The starting design was a helical minibinder of 94 residues, set against a ParB-like nuclease family protein from Bacillus.

Target sequence: MKGRLMTIRLKQIVPIYTESISETVKKRMVRCIRNGGNLSKYLVLEKDPNHKRYYLLSGYVAYEAYKEAGLSTVDCIIKPFSDRTEQMVQLLQNMFHDSRSDWMGKSVFISTLLDKGTSIKEIAKRVGVKAKDLERYLLHPEIP

Starting binder sequence: MLTKKEKKEIYEEGVKYFINFLKLLAELLSDDEKALKKFKKLIKELKKAFKKYDEKKVKKLHKKIIKILKKAGIDFVIIFVDAIYKYVMKYLRA

All structures and outcomes here were computed, and none was checked by experiment.

The binder rested on its first and fourth helices. From the first, Y17, F21, L24 and L28 lay along the target loop running from V14 to T18. From the fourth, F76 met target Y55 and R84, F80 lay against I16, M88 and F109, Y87 covered M104, S107 and V108, and Y91 reached L139 and I143. Binder K7, E27 and K90 formed salt bridges with target E142, K67 and D115, respectively.

## Position 84

Variant I84P behaved as a better binder in the prediction. In the fourth helix, isoleucine had only grazed target V108, whereas proline packed against it, and binder L28 gained contact with target P15. Proline usually disturbs helices, but its compact ring may have seated this one more closely. This candidate became the current lead.

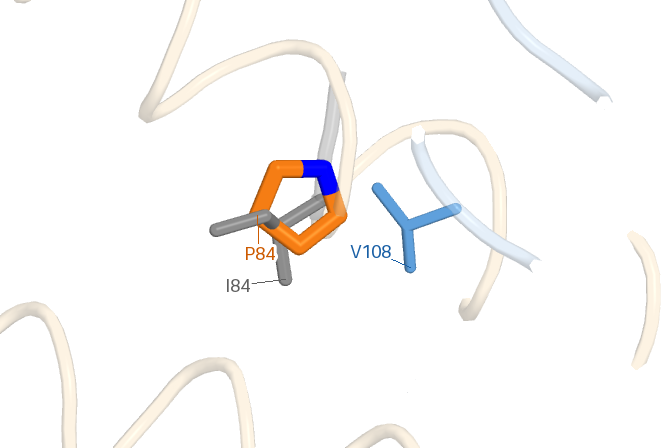
I84P beside target V108, with the old side chain in gray, the new one in orange and target residues in blue. Dashes in these pictures mark polar contacts in a single prediction; some don't hold up in repeat predictions, and the text doesn't count them.

## Position 13

Owing to E13V, the modelled complex weakened. Both glutamate and valine packed against target W103 from the first helix, so the local contacts explained little, although binder Y87 lost contact with target S111. Valine's poor helix propensity may have contributed. The mutation was dropped.

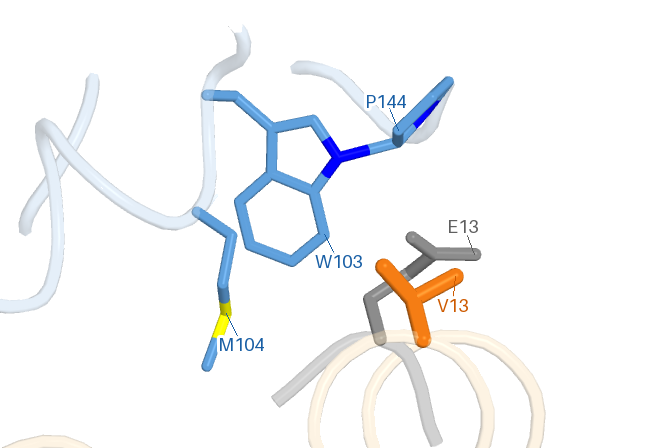
E13V with target W103, M104 and P144.

## Positions 21, 80 and 91

It appeared that F21L, F80Q and Y91T together left predicted affinity far lower. No reliable binding pose emerged. Binder F21 had covered target P15 through T18, F80 had engaged I16, M88 and F109, and Y91 had met L139 and I143. Removing these rings probably cost much nonpolar contact, but no single mutation could be blamed. The current lead stood.

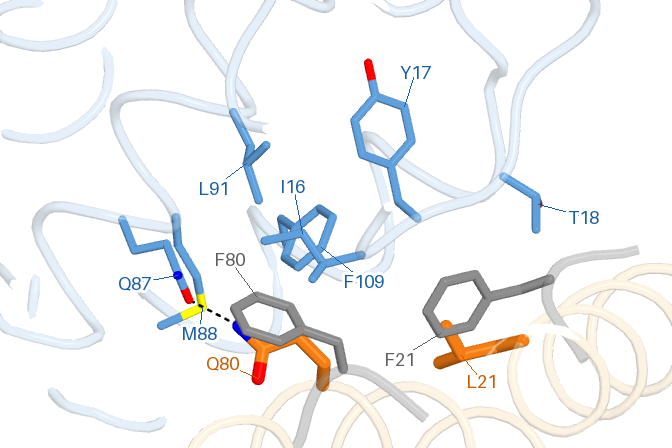
F80Q and F21L with target I16, Y17, T18, M88 and F109.

## Positions 84 and 91

Applied to the current lead, P84L and Y91H strongly disfavored predicted binding. Binder P84 had packed against target V108 and Y91 against L139 and I143, but the candidate could not be placed with confidence. Either the bulkier leucine or the smaller, more polar histidine might have been responsible. Neither was kept.

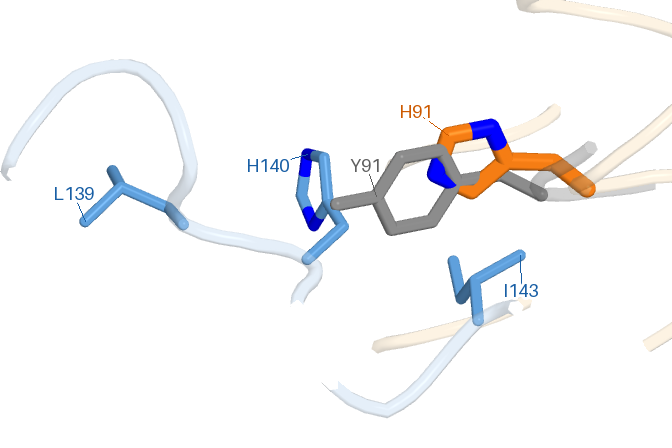
Y91H with target L139, H140 and I143.

## Positions 28 and 54

The variant with L28V and D54N was predicted to be an improved binder. In the first helix, valine kept leucine's contact with target V14 and gave up P15, which binder L25 took over. Binder F76 gained contact with target D48 and a backbone hydrogen bond to R84, while losing Q87. Loop position 54 had no lasting target contact in either form, so local repacking was the likelier explanation, though untested alone. Both mutations entered the current lead.

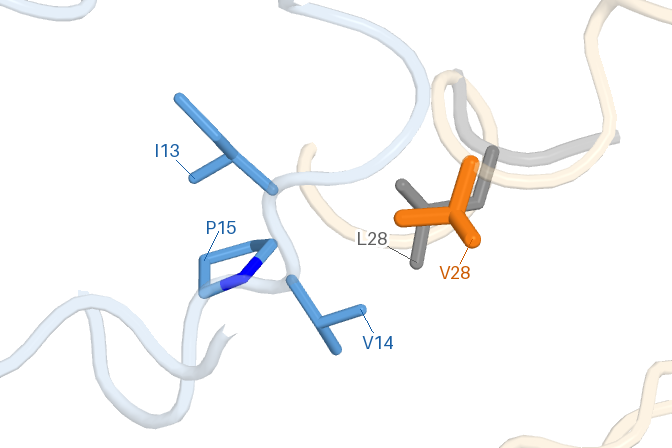
L28V with target I13, V14 and P15.

## Positions 76, 90 and 91

With F76Y, K90F and Y91E, the computed complex weakened sharply and had no dependable pose. Binder F76 had sat among target D48, P49, Y55, F81 and R84, K90 had paired with D115, and Y91 had rested on L139 and I143. The mutations added a hydroxyl, removed a salt-bridging charge and put an acid where a nonpolar contact had been. Their effects could not be separated, and all were discarded.

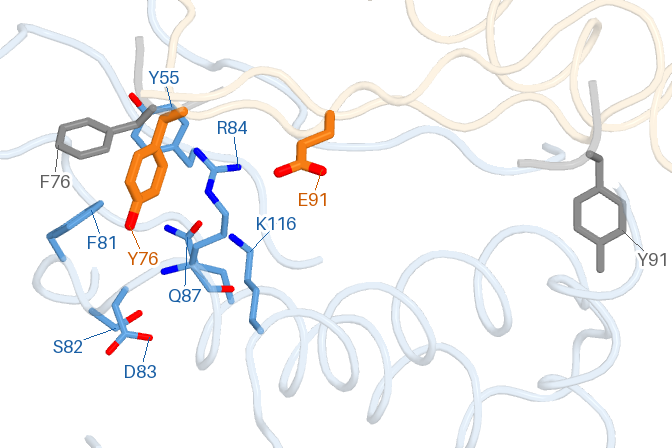
F76Y and Y91E, with target residues including Y55, F81, R84 and K116.

## Position 24

L24D seemed to leave predicted affinity about where it was. In the first helix, leucine's packing against target P15 gave way to a hydrogen bond from aspartate to T18, and binder Y87 gained one to target S107. The polar gains plausibly offset the nonpolar loss. The current lead retained leucine.

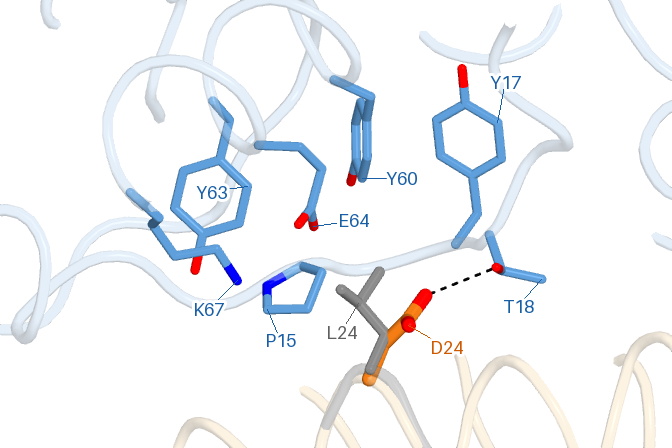
L24D with target P15, T18, Y60 and K67.

## Position 30

Introduced into the current lead, S30D was essentially neutral for predicted binding. Serine, late in the first helix, had only brushed target K11, and aspartate formed no stable contact despite its complementary charge. Elsewhere, binder K7 gained a salt bridge to target E142, while F76 lost its backbone bond to R84. The mutation was not adopted.

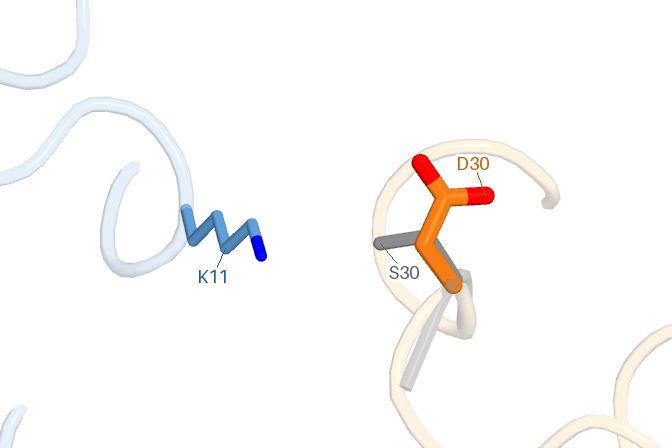
S30D near target K11.

## Position 2

Variant L2F behaved as a poorer binder in the model. In the N-terminal loop, leucine had packed against target H140 and I143 and hydrogen-bonded to H140 through its backbone. Phenylalanine moved to target L139, with which binder K90 lost contact. The ring may have competed with its neighbors for that surface. Leucine stayed.

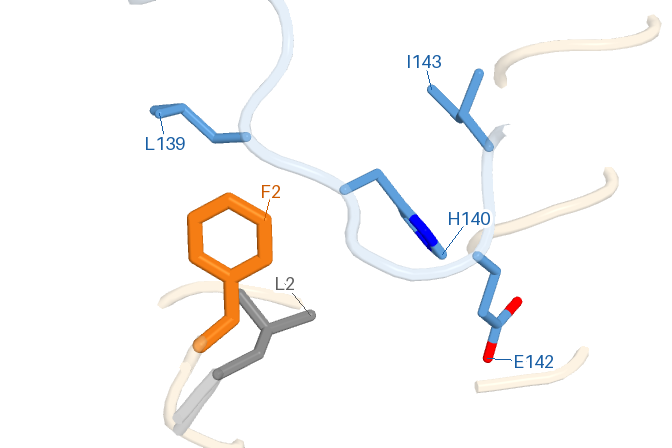
L2F with target L139, H140, E142 and I143.

## Position 76

As a result of F76G, the predicted complex strengthened. Phenylalanine's broad contact with target D48, P49, Y55, F81 and R84 disappeared, leaving a backbone hydrogen bond from glycine to Y55. Farther along the fourth helix, binder A83 gained packing against target F109, and Y87 and K90 gained hydrogen bonds to S107 and S111, respectively. The ring had perhaps propped the helix away from a better fit. This candidate became the current lead.

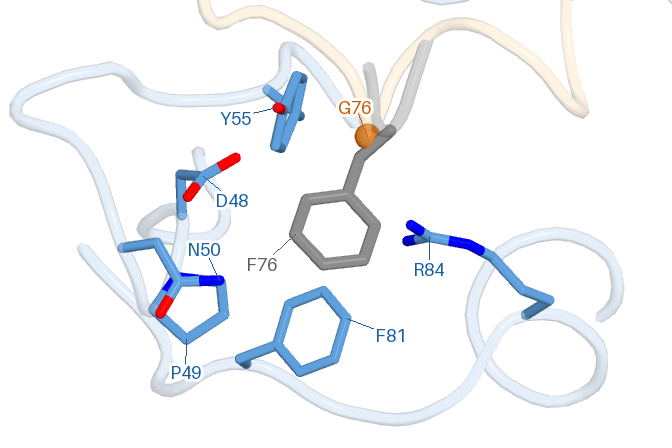
F76G with target D48, P49, Y55, F81 and R84.

## Glutamine at position 76

G76Q appeared to leave computed affinity lower. Glutamine packed against target Y55 and hydrogen-bonded to R84, but glycine's backbone bond was lost, as was the contact between binder A83 and target F109. As with phenylalanine, a side chain here seemed to gain local contacts at the expense of the helix's seating. Glycine was retained.

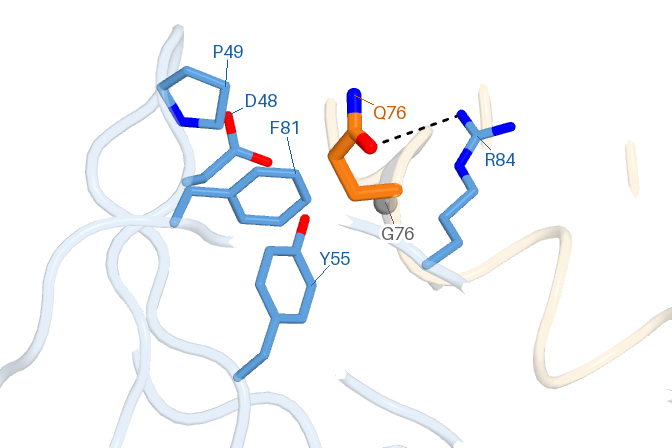
G76Q with target Y55, F81 and R84.

## Histidine at position 24

Applied to the current lead, L24H disfavored modelled binding. Leucine had packed against target P15 and Y60, whereas histidine only skimmed P15, and binder Y91 lost its hydrogen bond to the backbone of target H140. Unlike aspartate, histidine offered no bond to T18 in exchange for the lost packing, which may explain the difference. It was set aside.

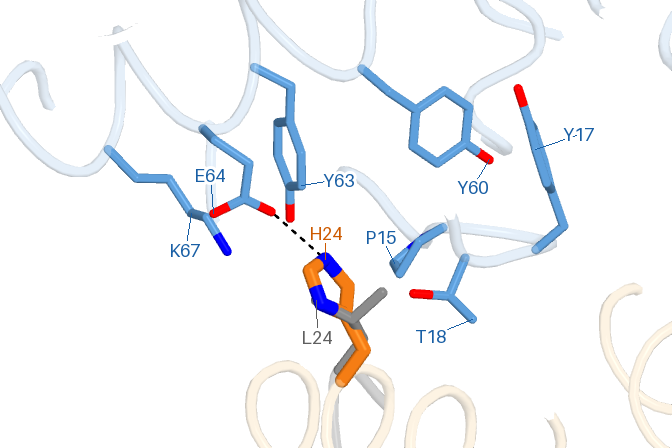
L24H with target P15, T18 and Y60.

## Positions 83 and 94

The variant carrying A83W and A94L was computed to be a much poorer binder. Tryptophan kept alanine's contacts with target F109 and T112 and added R84 and M88, but binder I79 and F80 both lost M88, and I10 lost W103. At the C-terminus, leucine lost alanine's faint touch on target I143. Crowding by tryptophan was the likelier cause, although it was not isolated. Both were rejected.

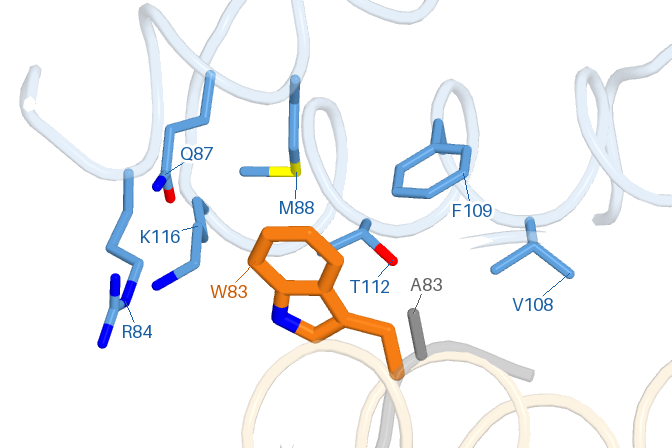
A83W with target R84, M88, F109 and T112.

## Positions 25 and 87

Owing to L25V and Y87R, the predicted complex weakened. In the first helix, valine scarcely reached target P15, against which leucine had packed. In the fourth, arginine preserved tyrosine's hydrogen bond to target S107 and contact with V108 but lost M104 and S111. Binder A83 and K90 also parted from target F109 and S111. Either mutation could have contributed, and the current lead was unchanged.

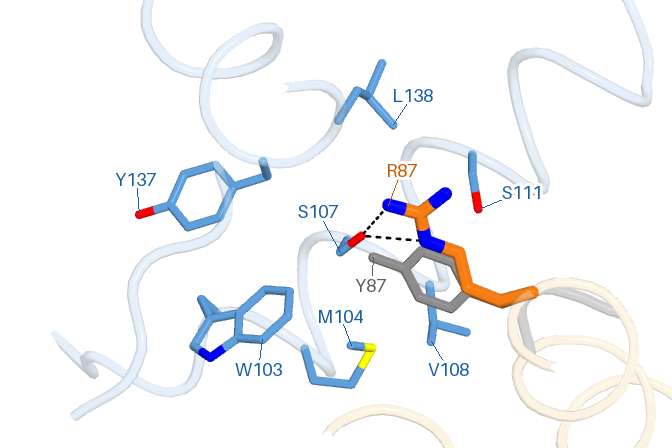
Y87R with target M104, S107, V108 and S111.

## Position 87

Y87M, it seemed, lowered the expected affinity. Methionine still packed against target M104 and V108 but lost S107, including the hydrogen bond, and S111. The contacts of binder A83 and K90 with target F109 and S111 again disappeared. Arginine had kept the bond and methionine more of the nonpolar contact, suggesting that tyrosine suited this site by providing both. Tyrosine stayed.

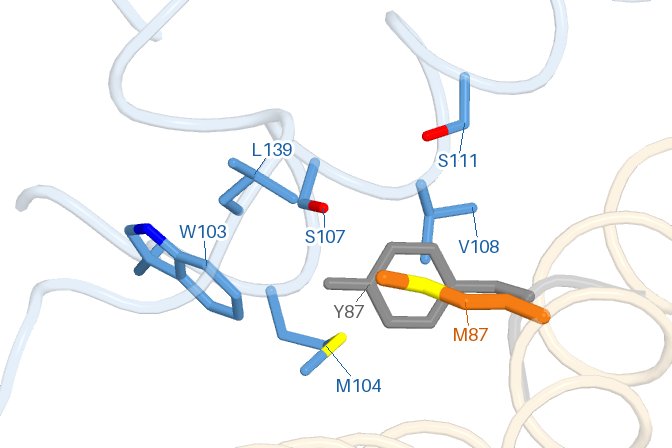
Y87M with target M104, S107, V108 and S111.

## Positions 2, 14 and 20

Added to the current lead, L2K, G14A and N20K favored predicted binding. K2 gave up leucine's contact with target H140, which binder K7 picked up. In the first helix, A14 packed against target M104, which glycine had hardly reached. K20 lay against target T18 and hydrogen-bonded to the backbone of E19, where asparagine had made no steady contact. Alanine's methyl group and lysine's reach may both have helped, but credit could not be divided. All three were carried forward.

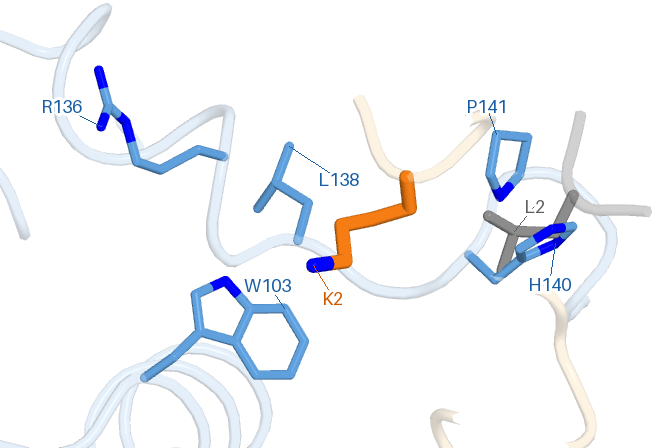
L2K near target R136 and H140, with the old binder laid onto the new pose.

## Position 80

Variant F80D behaved as a severely compromised binder in the prediction. Phenylalanine had packed among target I16, Q87, M88, L91 and F109. Aspartate kept only M88 of these and formed salt bridges with R84 and K116. The pose shifted, and binder K7 and K20 lost their bonds to target E142 and E19. The new ion pairs apparently could not replace a ring in this largely nonpolar pocket. The mutation was discarded.

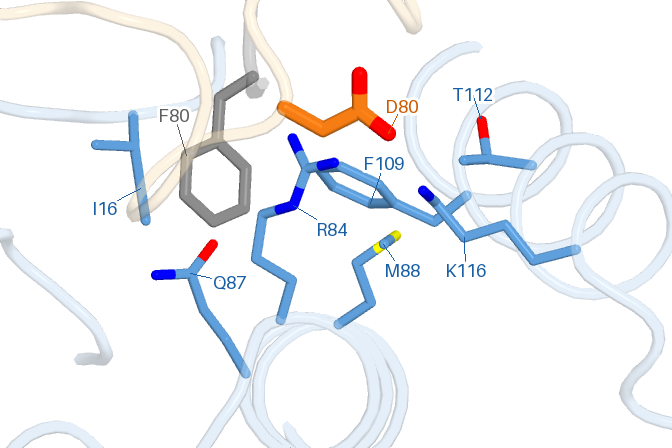
F80D with target I16, R84, M88, F109 and K116.

## What the predictions favored

The best design carried L2K, G14A, N20K, L28V, D54N, F76G and I84P. It had a confidently modelled interface and was predicted to bind far better than the starting design.

Final binder sequence: MKTKKEKKEIYEEAVKYFIKFLKLLAEVLSDDEKALKKFKKLIKELKKAFKKYNEKKVKKLHKKIIKILKKAGIDGVIIFVDAPYKYVMKYLRA

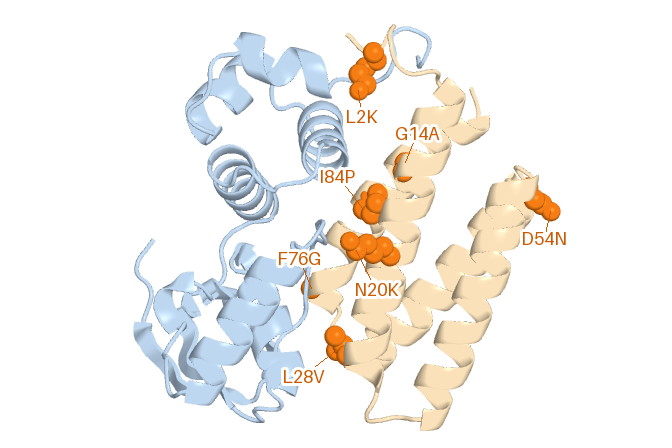
The final complex, with the target in pale blue, the binder in pale orange and side chains that differ from the start as orange spheres.

The predictions favored a large nonpolar ring at binder position 80, against target I16, M88, L91 and F109, and tyrosine at 87, packing on M104 and V108 while bonding to S107. Binder F21 on the target's P15 loop and Y91 on L139 and I143 also appeared worth keeping, though they were only changed in combinations. Around these rings, compact residues fared best: glycine at 76, proline at 84 and, less certainly, alanine at 83.

Along the first helix, the modelled interface accepted leucine or aspartate at 24, and A14, K20 and V28 each belonged to a favorable combination. Salt bridges from binder K7, E27, D31 and K90 to target E142, K67, K11 and D115 completed it. The predictions argued against an acid at 80, phenylalanine at 2, valine at 13, histidine at 24, and added bulk at 76 or probably 83, where new local contacts came with losses among their neighbors.